Q: What chemical problem does this site pose?

A: The target, a Nif11 domain-containing protein from Spirochaetota, presents a mostly helical surface where charged side chains lie among hydrophobic ones. The binder, an antibody Fv, has to cover the greasy parts while accommodating the charges. Every structure and every gain, loss or tie described here is computed, not measured.

Q: These are the starting sequences.

Target: MNNAKDFITKIQTDSSFRISLYEYDKKNDLFDFLKESGYSFTEIELENTLNQMLTRCQYQEIGEQLETIKIWWNMLLM

Binder: VH: EVQLVESGGGLVQPGGSLRLSCAASGFTFSEYAMSWVRQAPGKGLEWVANIKAKRGKKYYLDSLKGRFTISRDNAKNSLYLQMNSLRAEDTAVYYCARIDEELLNPLVPWGQGTLVTVSS VL: DIQMTQSPSSLSASVGDRVTITCRASQGIQMGVAWYQQKPGKAPKLLLYAASFLHSGVPSRFSGSGSGTDFTLTISSLQPEDFATYYCQQGLIYPYTFGQGTKVEIK

In silico complex, binder last:
Amino acid sequence: MNNAKDFITKIQTDSSFRISLYEYDKKNDLFDFLKESGYSFTEIELENTLNQMLTRCQYQEIGEQLETIKIWWNMLLM
Amino acid sequence: EVQLVESGGGLVQPGGSLRLSCAASGFTFSEYAMSWVRQAPGKGLEWVANIKAKRGKKYYLDSLKGRFTISRDNAKNSLYLQMNSLRAEDTAVYYCARIDEELLNPLVPWGQGTLVTVSS
Amino acid sequence: DIQMTQSPSSLSASVGDRVTITCRASQGIQMGVAWYQQKPGKAPKLLLYAASFLHSGVPSRFSGSGSGTDFTLTISSLQPEDFATYYCQQGLIYPYTFGQGTKVEIK
Repeated sequence: MNNAKDFITKIQTDSSFRISLYEYDKKNDLFDFLKESGYSFTEIELENTLNQMLTRCQYQEIGEQLETIKIWWNMLLM
Repeated sequence: EVQLVESGGGLVQPGGSLRLSCAASGFTFSEYAMSWVRQAPGKGLEWVANIKAKRGKKYYLDSLKGRFTISRDNAKNSLYLQMNSLRAEDTAVYYCARIDEELLNPLVPWGQGTLVTVSS
Repeated sequence: DIQMTQSPSSLSASVGDRVTITCRASQGIQMGVAWYQQKPGKAPKLLLYAASFLHSGVPSRFSGSGSGTDFTLTISSLQPEDFATYYCQQGLIYPYTFGQGTKVEIK
């Protein structure tokens, strides 16, 4: 099972996967897709993982990308 | 250079139909959600419809459902708006616009617009 | 549906003035606001997205702030090319909705 870090890494490295996520308007529908795709994590685990990765980030470009993912996630509706 | 060019506007009688087209160039059209927005003369902006990039899920202003149909042809880099049962209040400039979901859903860029006039 | 209410509806200002336009959402939309400039006979042009991010090529005298329900567009020193109508827009919840517009006119 892929965790929250695996999901974030997939978004960062696979543009086709990232673009497919924009088909979903609601967190619940997105979580259903992610579960079917082999991911297992909660919203709290995702948020903690993003914050942890931001704290430890060595590169400005990667930090900006992680902030954008965080904003995107927080703008999705339930 | 990203460009969107609308066509198909014109004068039509109430109850008539019109099909608007939007030709896209300068970007991978099949990767972007698209939108129609209209502006009645001297009035503000009103969202009309969206269509998603891959699965083509469609969203409409509720008052337009059943009369207007958004569609796309990714092979032709084209967006369409079929307008049926037209009324005087549908008179507006119609803009197509690209939705940039990576920038958290702004409309960028917009086409130049095409004028639809519904008049007896 | 989310109503977007802009204030003021119009204003008169001189070149060099600081201009502030506000936009209020009828419910919380986090940072889900874009701002557009429109000149007569032209399509709208994106200025800011996600409340505060400046779109590429937009002059730095434009800035945005806000989160939740209250959002502000500021022009720090008004230029002759800035006389236009400005719209806020939310793209978080369908239907997408625009503010009614703020016309900025020369004094």

How are the residues labelled?

A: H: and L: mark the binder's heavy and light chains, each numbered sequentially. Residues without a prefix belong to the target. Each variant is built on the current lead and compared with it.

Q: L:F53, in CDR-L2, rests on I71. What's the likely effect of L:F53Y?

A: Likely no real change, so the starting design stays. The tyrosine only grazes E64, and its hydroxyl apparently adds little.

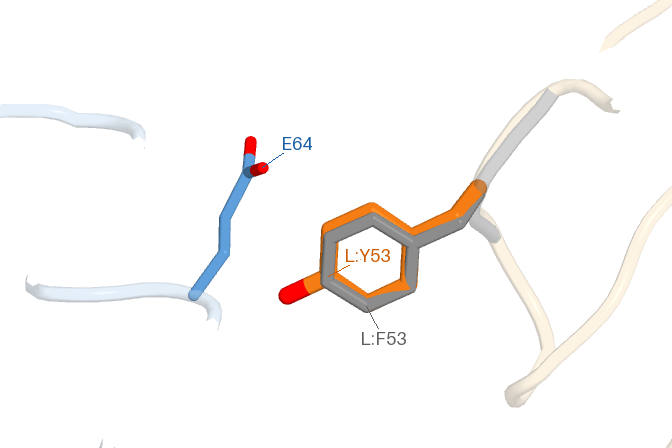
L:F53Y near E64, with the old binder overlaid on the new pose, the old side chain gray, the new one orange and target residues blue. These views use one predicted model apiece and draw its polar contacts as dashes; only those that persist from model to model count as bonds in the text.

Q: H:E31, in CDR-H1, lies against I19. My colleague thinks H:E31D weakens binding. Does it?

A: No, it is predicted to bind more strongly, and it becomes the current lead. Aspartate keeps both the charge and the I19 contact. A shorter side chain may cost less to hold in place, but the contacts don't explain the gain.

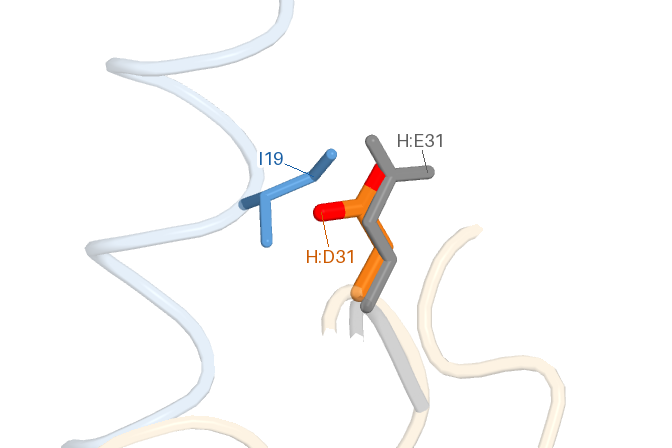
H:E31D beside target I19.

Q: L:I93, in CDR-L3, touches L77. Is the L:I93S variant a stronger binder?

A: No, it is expected to bind about as well and is not kept. Serine has no lasting contact with the target, which suggests that the L77 contact contributes little.

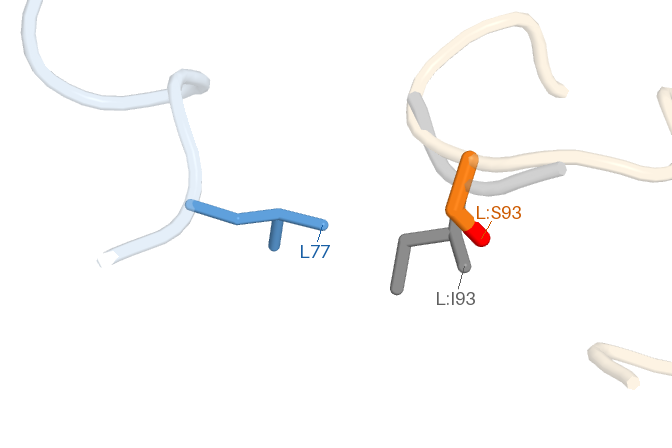
L:I93S and target L77.

Q: H:E102, in CDR-H3, sits against R18 and Y22 and forms a salt bridge with R18. What's the binding outcome of H:E102Q?

A: A predicted improvement, which joins H:E31D in the current lead. Glutamine still leans on R18 but gives up the salt bridge and Y22. Elsewhere, L:F53 gains E64 and T68, while H:L104 loses M75. Perhaps the ion pair does not repay the cost of burying a carboxylate against a fairly acidic surface.

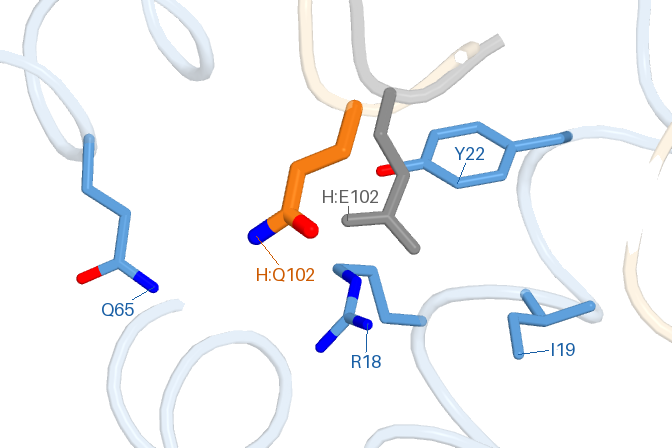
H:E102Q with target R18, I19, Y22 and Q65.

Q: L:F53 now lies on E64 and T68. Will L:F53T let the binder engage the target more strongly?

A: No, less strongly in the model, so phenylalanine stays. Threonine holds no steady contact, although H:Q102 picks up Y22. Since tyrosine is tolerated here, the position probably needs the reach and broad face of a ring.

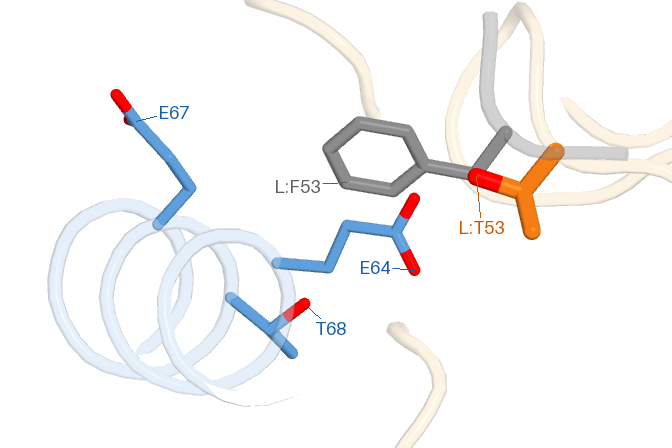
L:F53T with target E64, E67 and T68.

Q: H:Q102 leans on R18. Does H:Q102W make a better or a worse binder?

A: Neither; predicted binding stays comparable, and glutamine remains. Tryptophan spreads across I11, R18, Q65 and I69, and L:F53 adds E67. There is evidently room for a large ring, but the wider contact brings no clear benefit.

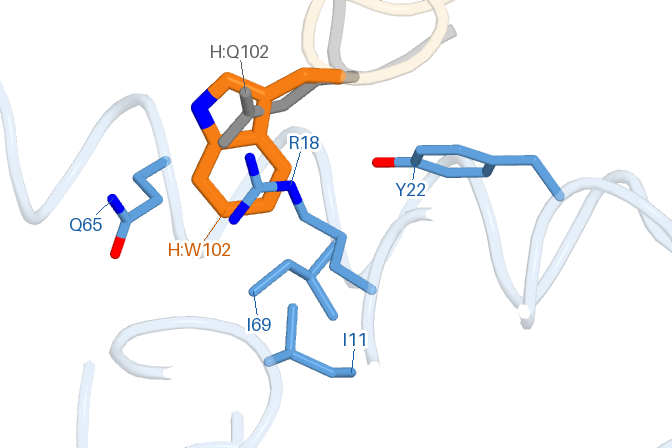
H:Q102W among target I11, R18, Y22, Q65 and I69.

Q: L:G32, in CDR-L1, has no stable contact with the target. What's the likely effect of L:G32Y?

A: Likely a large loss in binding, so glycine stays. Tyrosine presses on I71 and M75, and H:R55 gains a salt bridge with E23 and a hydrogen bond to its backbone. Those contacts don't account for the loss. The ring may crowd the interface, or the loop may need glycine's backbone freedom.

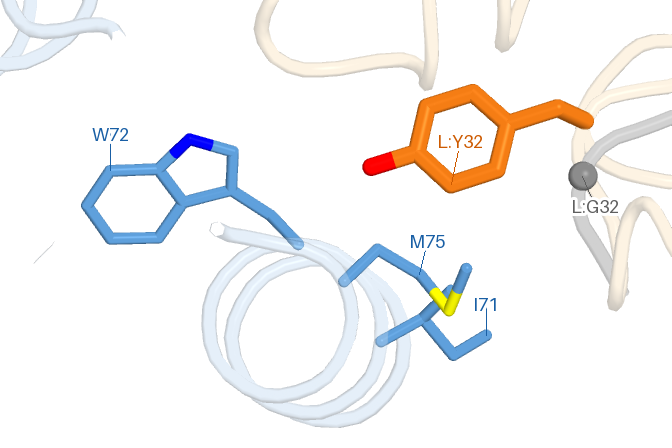
L:G32Y with target I71, W72 and M75.

Q: H:R55, in CDR-H2, lies against E23 and hydrogen-bonds to it through its own backbone. Is my colleague right that H:R55D binds more poorly?

A: Yes, far more poorly by prediction, and it is dropped. The backbone bond and packing survive, but aspartate puts a negative charge close to E23. Repulsion probably outweighs the new contacts of H:K54 with I19 and L:F53 with E67.

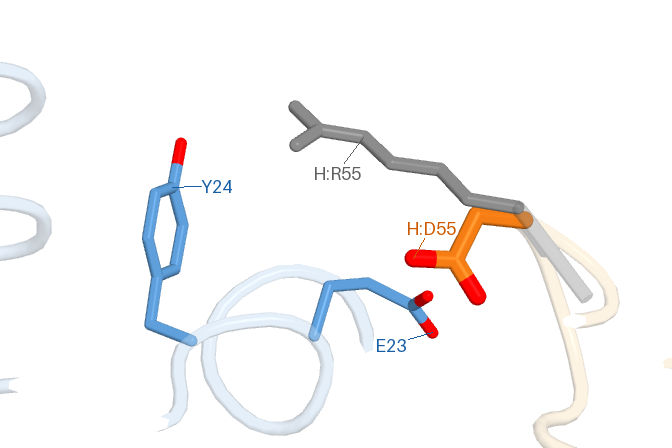
H:R55D near target E23 and Y24.

Q: Starting again from that arginine against E23, is H:R55K a stronger binder?

A: No, it is modelled to bind about as well, and arginine stays. Lysine keeps the same backbone bond and packing. Either long, positive side chain seems to suit this acidic neighbor.

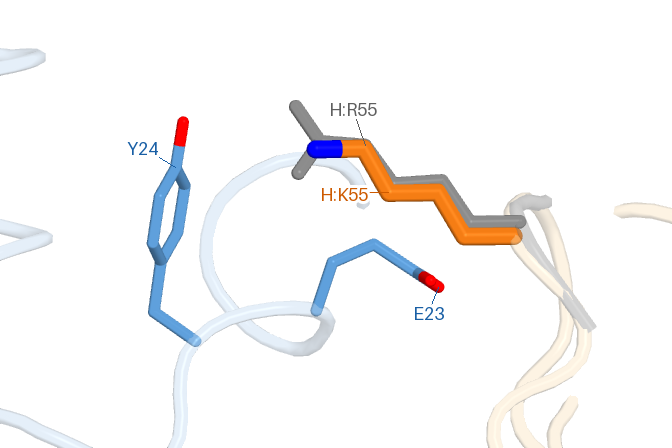
H:R55K near target E23 and Y24.

Q: L:L92, in CDR-L3, rests on M75. What's the binding outcome of L:L92P?

A: A predicted reduction, so leucine is retained. Proline still touches M75, which leaves the loss unexplained by contacts alone. Its ring restricts the backbone and removes an amide hydrogen, and either could disturb the loop.

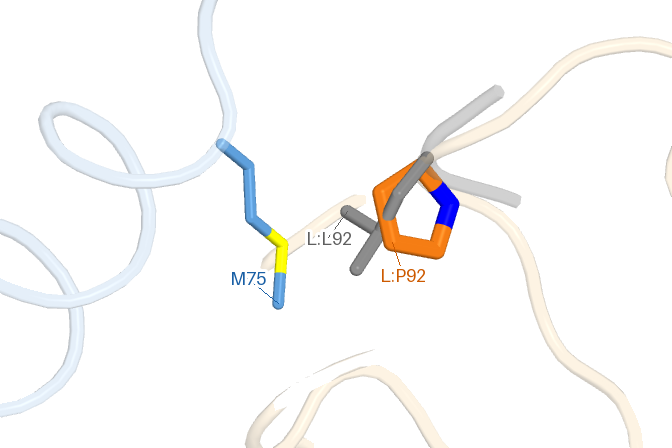
L:L92P against target M75.

Q: Back at H:Q102, which leans on R18, will H:Q102R engage the target more strongly?

A: No, about as strongly in the prediction, and the current lead stands. Arginine lies on R18 and Y22, its backbone hydrogen-bonds to R18 and T68, and H:R55 gains a hydrogen bond to Y24. With glutamine, tryptophan and arginine comparable, shedding the negative charge seems to matter more than what replaces it.

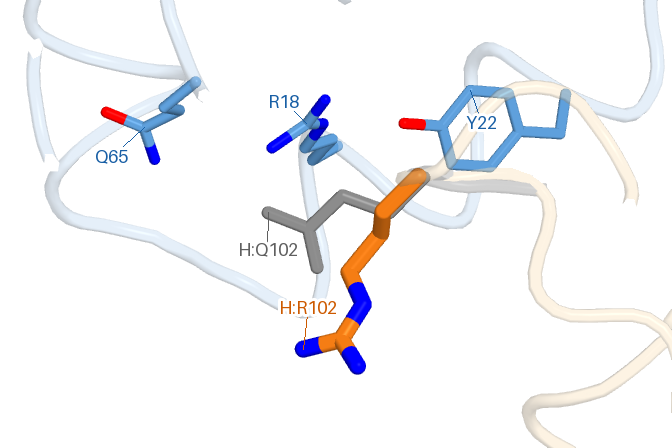
H:Q102R with target R18, Y22 and Q65.

Q: L:Q30, in CDR-L1, only brushes I71, N74 and M75 in the current lead. Does L:Q30V make a better or a worse binder?

A: Neither; computed binding is similar, so glutamine stays. Valine settles on N74 and M75, and H:L104 regains M75. This spot appears to accept a polar or a small hydrophobic side chain.

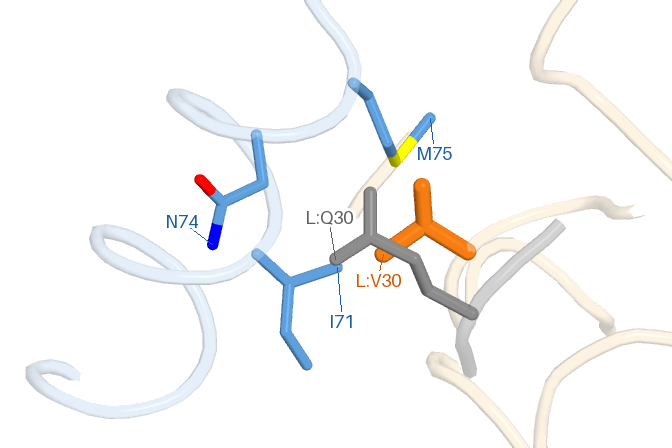
L:Q30V with target I71, N74 and M75.

Q: H:G56, in CDR-H2, makes glancing contact with E23. What's the likely effect of H:G56D?

A: Likely a loss in binding, and it is set aside. Although L:F53 gains E67, the aspartate brings like charge near E23. As with H:R55D, repulsion is a plausible cause, though losing glycine's flexibility could also contribute.

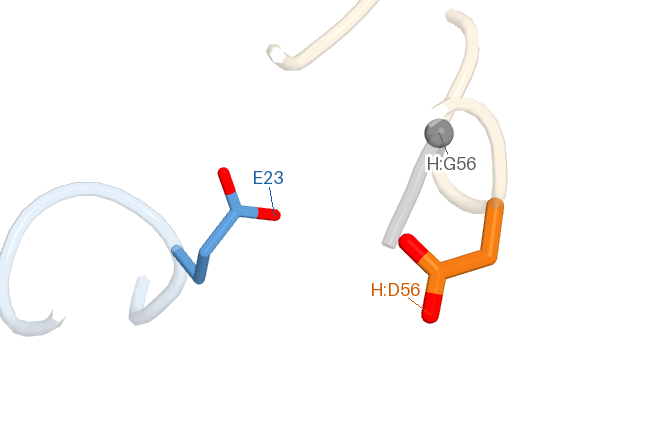
H:G56D near target E23.

Q: H:K54, in the same loop, packs against E23 and hydrogen-bonds to it through its backbone. My colleague expects H:K54G to bind more poorly. Is that so?

A: Yes, the prediction agrees, so lysine stays. Glycine scarcely reaches E23, losing both the packing and the bond, and a new salt bridge from H:R55 to E23 does not compensate. A side chain here probably helps seat the loop.

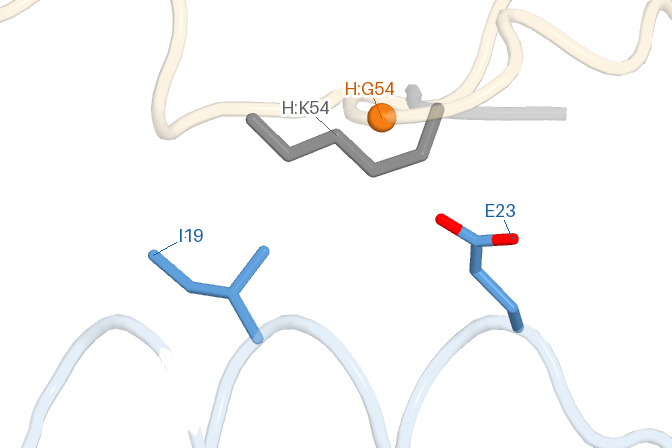
H:K54G with target I19 and E23.

Q: H:L104, in CDR-H3, sits on T68, I71 and W72. Is the H:L104V variant a stronger binder?

A: Yes, it is predicted to be stronger and becomes the current lead. Valine keeps T68 and I71 but lets go of W72. Meanwhile L:Q30 gains a hydrogen bond to the backbone of I71, and L:F53 reaches E67. The smaller side chain may let the light chain settle more snugly against this helix.

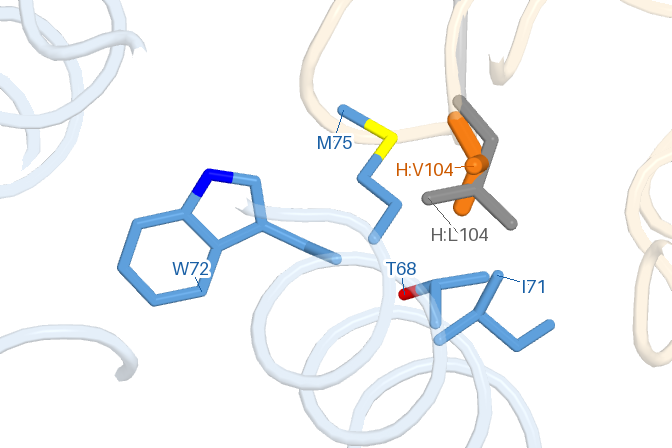
H:L104V with target T68, I71, W72 and M75.

Q: H:K54 still has its packing and backbone bond with E23. What's the binding outcome of H:K54L?

A: No meaningful shift is predicted, and lysine is kept. Leucine preserves the backbone bond and lies on I19, S20 and E23. L:Y49 gains a hydrogen bond to E64, while H:A53 loses its backbone bond to E23. Taken with the glycine variant, this suggests that bulk matters more here than positive charge.

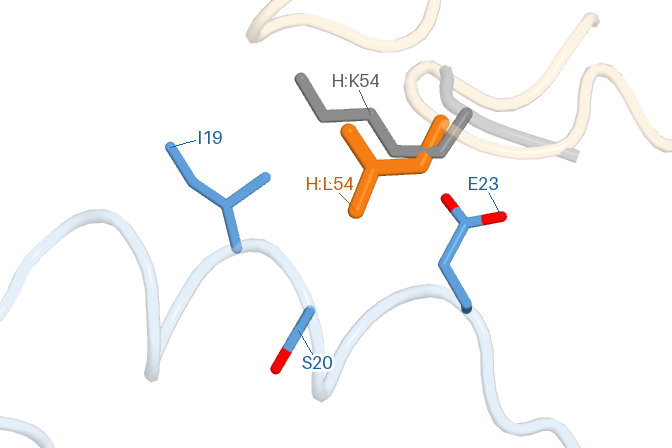
H:K54L with target I19, S20 and E23.

Q: Which design comes out best overall?

A: The one carrying H:E31D, H:E102Q and H:L104V. It is predicted to bind far better than the starting design, with a confidently modelled interface.

Final binder: VH: EVQLVESGGGLVQPGGSLRLSCAASGFTFSDYAMSWVRQAPGKGLEWVANIKAKRGKKYYLDSLKGRFTISRDNAKNSLYLQMNSLRAEDTAVYYCARIDEQLVNPLVPWGQGTLVTVSS VL: DIQMTQSPSSLSASVGDRVTITCRASQGIQMGVAWYQQKPGKAPKLLLYAASFLHSGVPSRFSGSGSGTDFTLTISSLQPEDFATYYCQQGLIYPYTFGQGTKVEIK

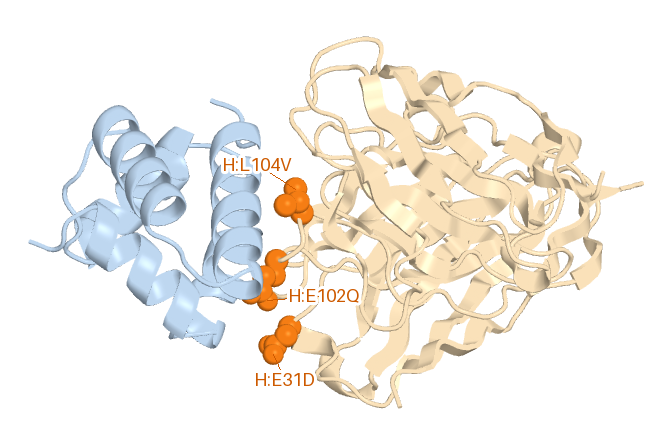
The whole final complex, with the target pale blue, the binder pale orange and the side chains that differ from the start as orange spheres.

Q: What does this target want from a binder?

A: Around E23 and D25, the predictions favor a CDR-H2 rich in positive charge. In the final model, H:K52 and H:K57 form salt bridges with D25, H:Y59 hydrogen-bonds to it, and the backbone from H:A53 to H:R55 bonds to E23. Position H:54 suits a substantial side chain, lysine or leucine, and H:55 suits arginine or lysine.

Near I19, aspartate is favored over glutamate at H:31. Beside R18, H:102 does better with glutamine than glutamate and tolerates tryptophan or arginine. Along the helix from E64 to M75, the models favor a compact valine at H:104, an aromatic ring at L:53 and leucine at L:92, while L:30 and L:93 appear more forgiving.

The predictions argue against aspartate at H:55 or H:56, glycine at H:54, threonine at L:53, proline at L:92 and a bulky tyrosine in place of L:G32. Extra contacts alone are a poor guide to predicted binding at this site.